The target is BdrN, a bacterial protein; the sequence used here may be just one of its domains. The binder is a nanobody, and its site is a mostly helical surface that includes a short stretch of loop.

Target sequence: MADVSPSWKDWHCYRNPLRVYSPDFDILVSYFNEVYPIIDASDNTERDRFDVCFDNWIKKDYWIKIIHNIEVDLINSSKDEQEFLNTFITWIKEALQHTSVIVVEGNL

Starting nanobody: QVQLQESGGGLVQAGGSLRLSCAASGSEFIINVMGWYRQAPGKEREFVAAITYEGTTRYRDSVKGRFTISRDNAKNTVYLQMNSLKPEDTAVYYCAAFIIDGLDHSQYWGQGTQVTVSS

The predicted pose of the binder on its target:
Amino acid sequence: MADVSPSWKDWHCYRNPLRVYSPDFDILVSYFNEVYPIIDASDNTERDRFDVCFDNWIKKDYWIKIIHNIEVDLINSSKDEQEFLNTFITWIKEALQHTSVIVVEGNL
Amino acid sequence: QVQLQESGGGLVQAGGSLRLSCAASGSEFIINVMGWYRQAPGKEREFVAAITYEGTTRYRDSVKGRFTISRDNAKNTVYLQMNSLKPEDTAVYYCAAFIIDGLDHSQYWGQGTQVTVSS
């Protein structure tokens, strides 16, 4: 189980975190890794890969890439995957109207 | 309501090039993804390439480096530049469009254009 939420600096502006359970989360991890390495917004250090056991502070510019990579795959995805992935990117697009960083919290 | 019209197919020798075009009409929405599929006789339809409105692309591994997908958003037209063609590229090529409207989504197909690569 992992929570995707705005950073604590923007927390008061967006209060409805999205919960994503494994196996659906496993689909997302490959998309997250596709944009790595990133500069993590928590401490401005470079991270080589997405960490399923740690908080990942992903900036808006990286999220835009994640969204576009998911979108391009929708045309060639199963109906169940299309529904899940489109729900996910819709949530991310809404959150990015209120924050410039979204945290993906690892919780194993 | 969305209509897709392919053009640019034909007969070409191996090693040659073709450029496919597909124009979309009748959409009230931005066409989020446009792409190309192909189907050879006796085979299942297979993905070739896709491109988002913003320009993000995906390719089937067997065509990477040889095929280039592009689009002109003002014309709602997608293109497939096919270089270094091989006989195994012989197929009917279908244009596809994927439209997202909030949580709803729709997919549309063209009628197809024949590409034949002779050895």
């Amino acid at each position: 189980m992992a929570d995707v939420s705005p950073s604590w600096k923007d927390w008061h502006c967006y209060r409805n975190p999205l919960r994503v359970y494994s196996p659906d989360f496993d689909i997302l991890v490959s998309y997250f890794n596709e944009v790595y390495p990133i500069i993590d917004a928590s401490d401005n250090t470079e991270r080589d890969r997405f960490d399923v056991c740690f908080d990942n502070w992903i900036k808006k510019d990286y999220w835009i890439k994640i969204i576009h990579n998911i979108e391009v795959d929708l045309i060639n995805s199963s109906k169940d995957e299309q529904e899940f992935l489109n729900t996910f990117i819709t949530w991310i697009k809404e959150a990015l109207q209120h924050t410039s960083v979204i945290v993906v919290e690892g919780n194993l | 309501q969305v209509q897709l019209q392919e053009s640019g197919g034909g007969l070409v020798q191996a090693g040659g090039s073709l450029r496919l075009s597909c124009a979309a009409s009748g959409s009230e929405f931005i066409i989020n993804v446009m792409g190309w599929y192909r189907q050879a006789p006796g085979k299942e339809r297979e993905f070739v390439a896709a491109i988002t409105y913003e320009g993000t692309t995906r390719y089937r591994d067997s065509v990477k480096g040889r095929f280039t997908i592009s689009r002109d958003n003002a014309k709602n037209t997608v293109y497939l530049q096919m270089n270094s063609l091989k006989p195994e590229d012989t197929a009917v090529y279908y244009c596809a469009a994927f439209i997202i409207d909030g949580l709803d989504h729709s997919q549309y197909w063209g009628q197809g254009t024949q590409v034949t690569v002779s050895s």

Numbering runs sequentially along each chain and follows no antibody scheme. The site combines hydrophobic Val72, Leu74 and Ile75 with polar residues such as His68, Glu71, Gln82 and Asn86. All structures and shifts in binding come from computation, not experiment. Each mutant is built on and compared with the incumbent, the best design so far.

## Mutant 1

What does p.Ala50Val/p.Thr52Tyr/p.Thr57Met do in the binder's CDR2?

Prediction: It ranks far worse than the starting design. Thr52 originally rests against target Glu71 and Val72, while Ala50 and Thr57 only graze the site. Larger side chains may crowd this area, but the mutant cannot be placed reliably, so the cause is uncertain.

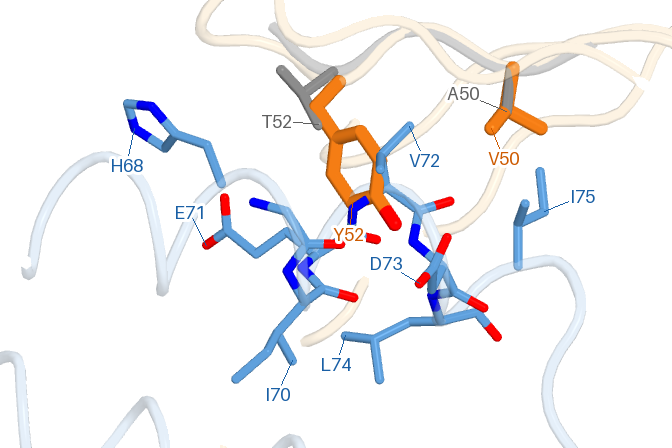
Mutations p.Ala50Val/p.Thr52Tyr are overlaid on the incumbent's pose near Glu71, Val72 and Ile75, with old side chains gray, new ones orange and target residues blue. Only one of the repeated predictions is pictured each time, with dashes for its possible hydrogen bonds; the text counts only contacts that most of the models share.

## Mutant 2

How does p.Thr56Asn/p.Ile100Pro/p.Gly102Ser fare?

Prediction: A large loss, with no dependable pose. In the incumbent, Thr56 meets target His68 and Val72, Ile100 meets Leu74, and the Gly102 backbone hydrogen-bonds to Asn86. Adding proline and removing glycine could distort CDR3.

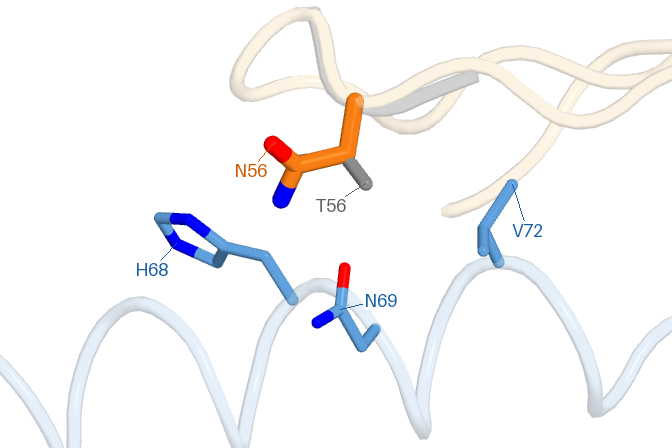
Mutation p.Thr56Asn is superimposed on the incumbent's pose beside target His68 and Val72.

## Mutant 3

Where does p.Thr57Phe/p.His105Arg/p.Gln107Gly land?

Prediction: Far behind the incumbent. Beforehand, His105 lies against target Gln82, and Gln107 hydrogen-bonds to the backbone of target Ile75. Glycine has no side chain to offer that backbone, though with three mutations and an uncertain pose, none can be singled out.

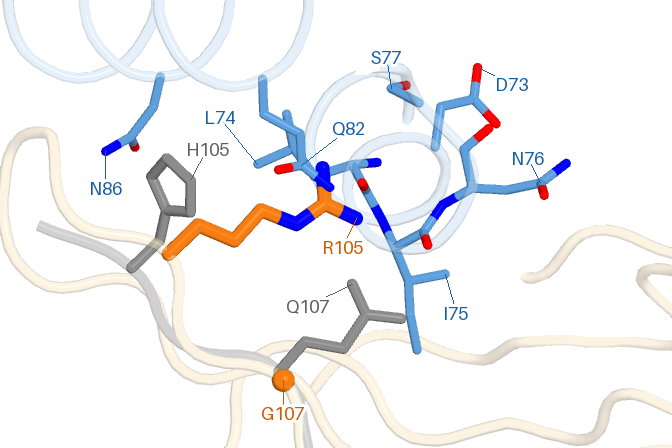
Mutations p.His105Arg/p.Gln107Gly are laid onto the incumbent's pose near target Ile75 and Gln82.

## Mutant 4

What follows from p.Phe98Ser/p.Ile100Asn/p.Gly102Ala in CDR3?

Prediction: It is much inferior by the score, and its placement is unclear. Phe98 normally covers target Leu74, Ile75 and Gln82, with Ile100 also on Leu74. Polar replacements probably suit this largely hydrophobic patch poorly, and alanine might disturb the backbone bond to target Asn86.

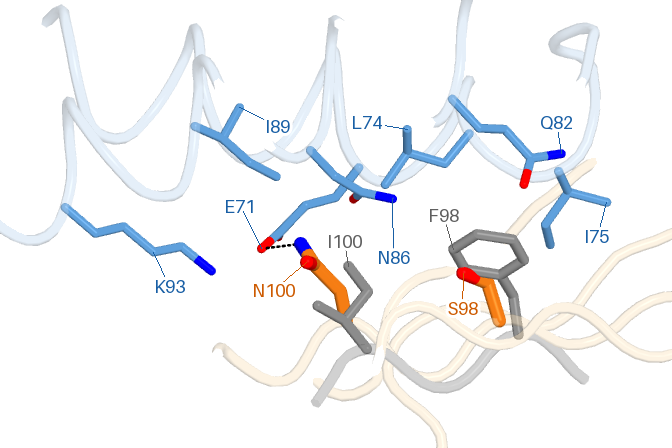
Mutations p.Phe98Ser/p.Ile100Asn appear with target Leu74, Ile75 and Gln82.

## Mutant 5

How does p.Ala50Trp/p.Arg58Ile/p.Gln107Trp compare?

Prediction: It ranks far worse, and no convincing complex emerges. Binder Arg58 forms salt bridges with target Glu34 and Asp73, which isoleucine cannot make. The two tryptophans may also be too bulky for positions beside target Ile75.

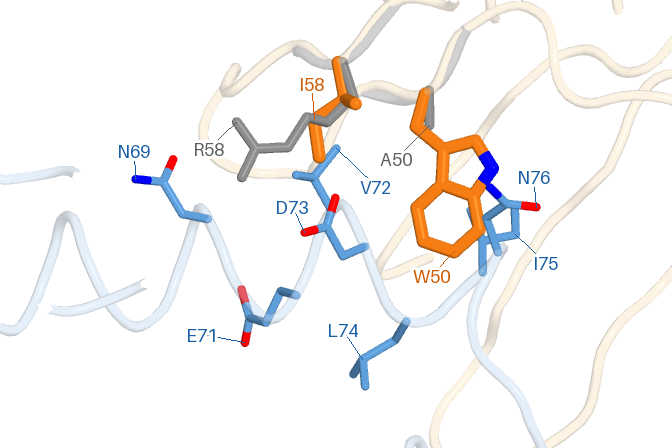
Mutations p.Ala50Trp/p.Arg58Ile are overlaid on the incumbent's pose near target Val72, Asp73 and Ile75.

## Mutant 6

What about p.Phe98Leu alone?

Prediction: It ranks about level, so the starting design stays. Leucine keeps the contacts with target Leu74 and Ile75 but gives up Gln82, which gains a hydrogen bond from binder His105. The hydrophobic patch apparently does not require an aromatic ring.

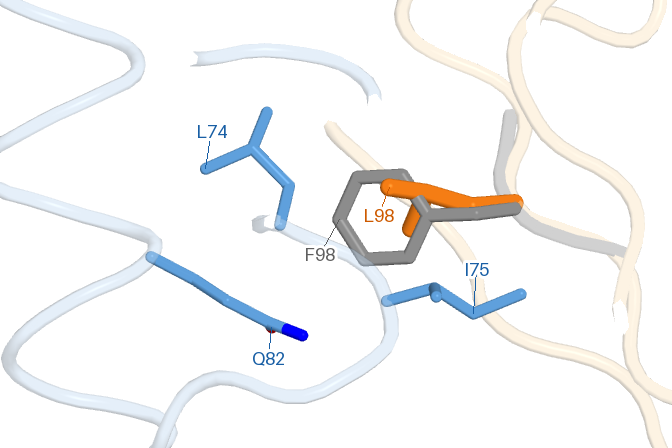
Mutation p.Phe98Leu is shown with target Leu74, Ile75 and Gln82.

## Mutant 7

What is the effect of p.Glu54Ala in CDR2?

Prediction: A loss. Glu54 leans on target His68 but also sits near the like-charged Glu71. Its contact with histidine may be worth more than relief from repulsion, although the alanine mutant's pose is too uncertain to confirm this.

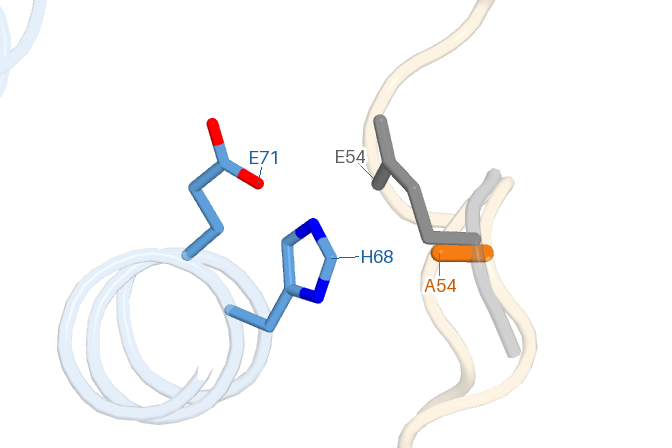
Mutation p.Glu54Ala appears beside target His68 and Glu71.

## Mutant 8

How does p.Leu103Thr in CDR3 rank?

Prediction: Worse than the incumbent. Leucine nestles against target Thr87 and Thr90; threonine loses both contacts and makes a backbone hydrogen bond to Asn86. That bond seems not to repay the loss of the longer nonpolar side chain.

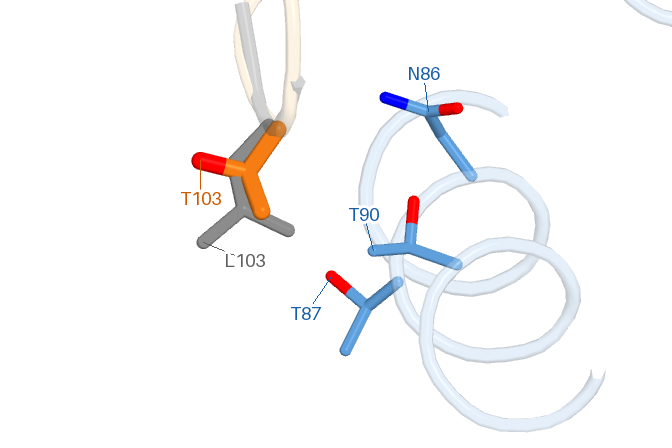
Mutation p.Leu103Thr is drawn with target Asn86, Thr87 and Thr90.

## Mutant 9

What happens with p.His105Leu in the same loop?

Prediction: A gain, making this the new incumbent. Leucine retains histidine's contact with target Gln82 and adds Asn86. Elsewhere, binder Ile100 picks up target Glu71, while Leu103 leaves Thr87. Even polar side chains have carbon surfaces, and leucine may fit against these better than histidine does.

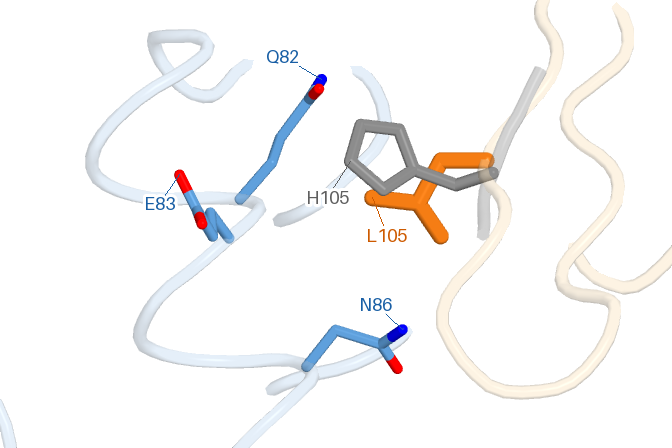
Mutation p.His105Leu is shown near target Gln82, Glu83 and Asn86.

## Mutant 10

With Leu105 in place, what does p.Phe98Leu do?

Prediction: It comes out ahead and is carried forward. Leucine again holds target Leu74 and Ile75 and releases Gln82. Now binder Gln107 hydrogen-bonds to Gln82, and Leu103 regains target Thr87. The same mutation is neutral alongside His105, suggesting that positions 98 and 105 influence each other, perhaps around Gln82.

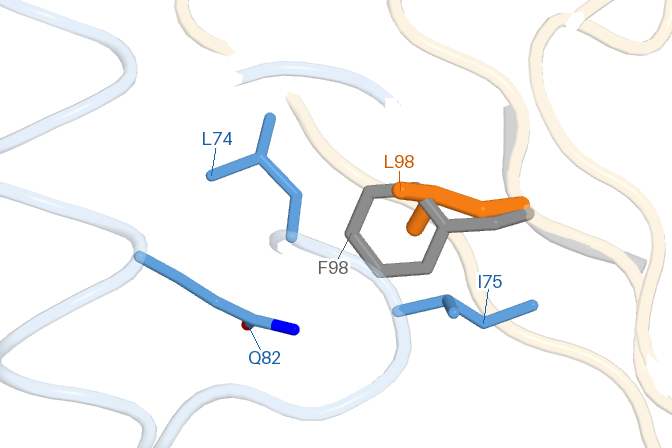
Mutation p.Phe98Leu appears against target Leu74, Ile75 and Gln82.

## Mutant 11

Where does p.Gly35Arg/p.Glu54Arg/p.Ile100Val stand?

Prediction: Far behind, without a trustworthy pose. In the incumbent, Gly35 skims target Ile75, Glu54 touches His68 and Ile100 touches Glu71. Arg54 might complement Glu71, but Arg35 would bring bulk and charge beside hydrophobic Ile75. Their separate effects are unknown.

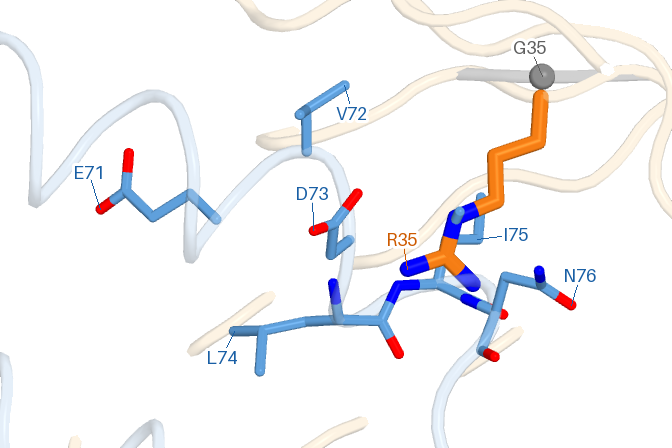
Mutation p.Gly35Arg is superimposed on the incumbent's pose near target Leu74, Ile75 and Asn76.

## Mutant 12

What comes of p.Thr52Ile/p.Tyr53Arg/p.Thr57Ile in CDR2?

Prediction: It is superior by the score, and all three mutations join the incumbent. Ile52 keeps threonine's contacts with target Glu71 and Val72 and also reaches His68. Before and after, position 53 has no consistent contact and position 57 only brushes Val72. Binder Gln107 gains packing against target Ile75, while Val33 leaves Val72 and Ile100 leaves Glu71. The larger nonpolar surface of Ile52 is a plausible cause, but no mutant isolates it.

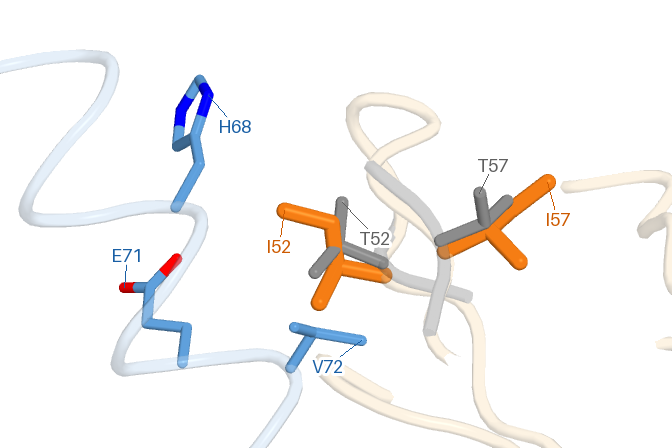
Mutations p.Thr52Ile/p.Thr57Ile are drawn with target His68, Glu71 and Val72.

## Mutant 13

How does p.Ile100Tyr/p.Leu103Ile/p.Leu105Lys perform?

Prediction: A large loss, with the binding geometry unresolved. The incumbent's Leu103 covers target Thr87 and Thr90, Leu105 covers Gln82 and Asn86, and Ile100 makes only glancing contact. Added bulk, altered branching or the new charge could each upset CDR3 along this helix.

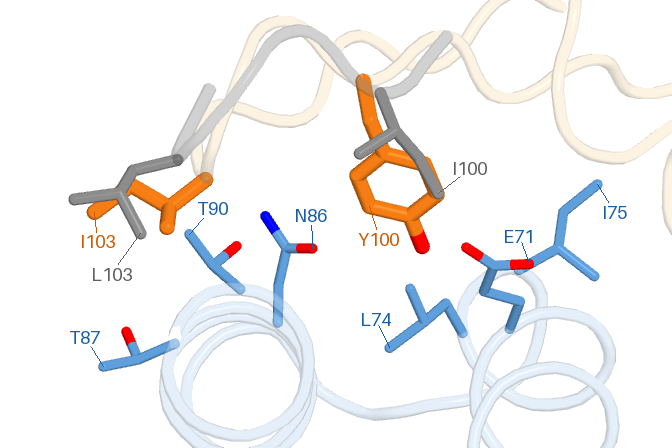
Mutations p.Ile100Tyr/p.Leu103Ile are laid onto the incumbent's pose near target Leu74, Asn86, Thr87 and Thr90.

## Mutant 14

What does p.Ala50Ile bring?

Prediction: It ranks worse. Isoleucine presses on target Val72 and Ile75, which alanine scarcely reaches, and binder Tyr37 and Ile100 add contacts too. However, Arg58 loses its packing against target Asp73, Ala96 leaves Ile75, and Gln107 loses its hydrogen bond to the Ile75 backbone. Filling this space appears to displace more valuable interactions.

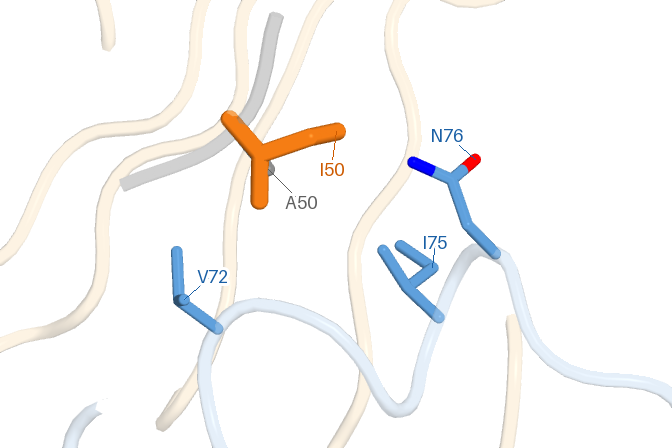
Mutation p.Ala50Ile is shown beside target Val72, Ile75 and Asn76.

## Mutant 15

How does p.Leu105Val compare?

Prediction: Roughly a tie, so Leu105 stays. Valine keeps target Asn86, drops Gln82 and adds a backbone hydrogen bond to Lys79. Binder Ile100 now touches target Leu74, and the Leu103 backbone bonds to Asn86. These additions may offset the shorter reach.

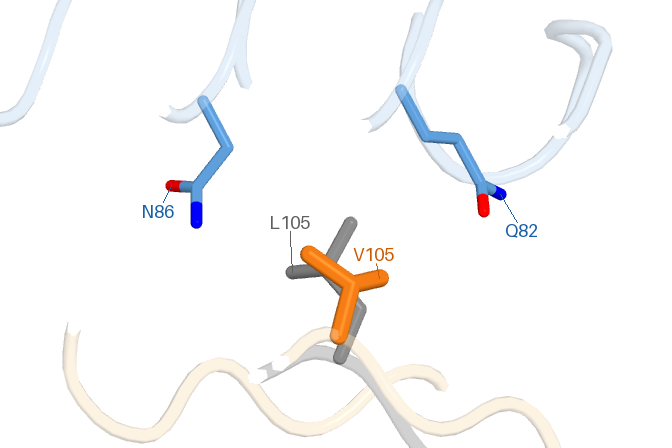
Mutation p.Leu105Val appears with target Gln82 and Asn86.

## Mutant 16

What results from p.Leu98Ile?

Prediction: Essentially no change, and Leu98 remains. Both isomers rest on target Leu74 and Ile75, which probably explains the tie. Binder Phe47, Leu103 and Leu105 gain contacts, while Gln107 loses its packing against Ile75.

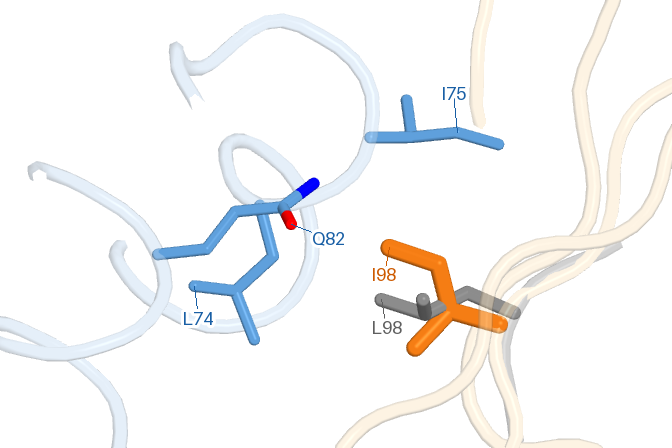
Mutation p.Leu98Ile is drawn near target Leu74, Ile75 and Gln82.

## The resulting design

The best design is mutant 12, which carries p.Thr52Ile/p.Tyr53Arg/p.Thr57Ile/p.Phe98Leu/p.His105Leu. It ranks far better than the start, and its interface is modelled with confidence.

Final nanobody: QVQLQESGGGLVQAGGSLRLSCAASGSEFIINVMGWYRQAPGKEREFVAAIIREGTIRYRDSVKGRFTISRDNAKNTVYLQMNSLKPEDTAVYYCAALIIDGLDLSQYWGQGTQVTVSS

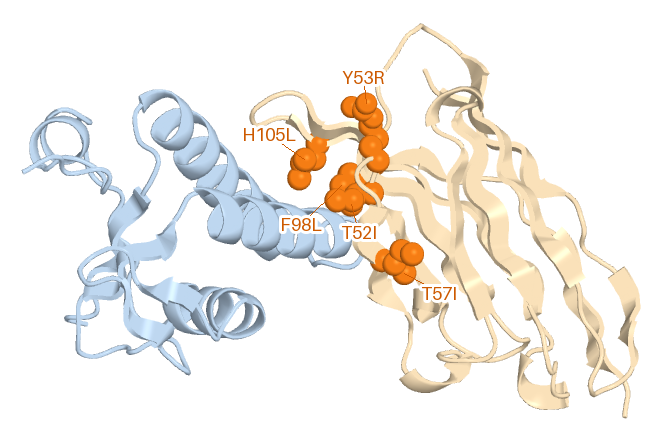
The whole final complex shows the target in pale blue, the binder in pale orange and side chains that differ from the start as orange spheres.

The predictions favor aliphatic side chains of moderate size against BdrN. On the binder, that means leucine or isoleucine at 98 over target Leu74 and Ile75, leucine or valine at 105 by Asn86, and leucine at 103 over Thr87 and Thr90. Ile52, spanning target His68, Glu71 and Val72, is favored too, though tested only together with Arg53 and Ile57.

Polar contacts persist around this core. Binder Arg58 pairs with target Glu34 and Asp73, Tyr37 and Gln107 hydrogen-bond to the Ile75 backbone, and the Gly102 backbone bonds to Asn86. None is tested alone, but keeping them is the cautious choice. Binder Glu54 is preferred to alanine despite its acidic neighbour on the target.

The predictions argue against added bulk at binder position 50 and a short polar residue at 103. Less certainly, since the mutations come in groups, they also discourage proline at 100, polar replacements facing target Leu74 and Ile75, and positive charge at binder positions 35 or 105.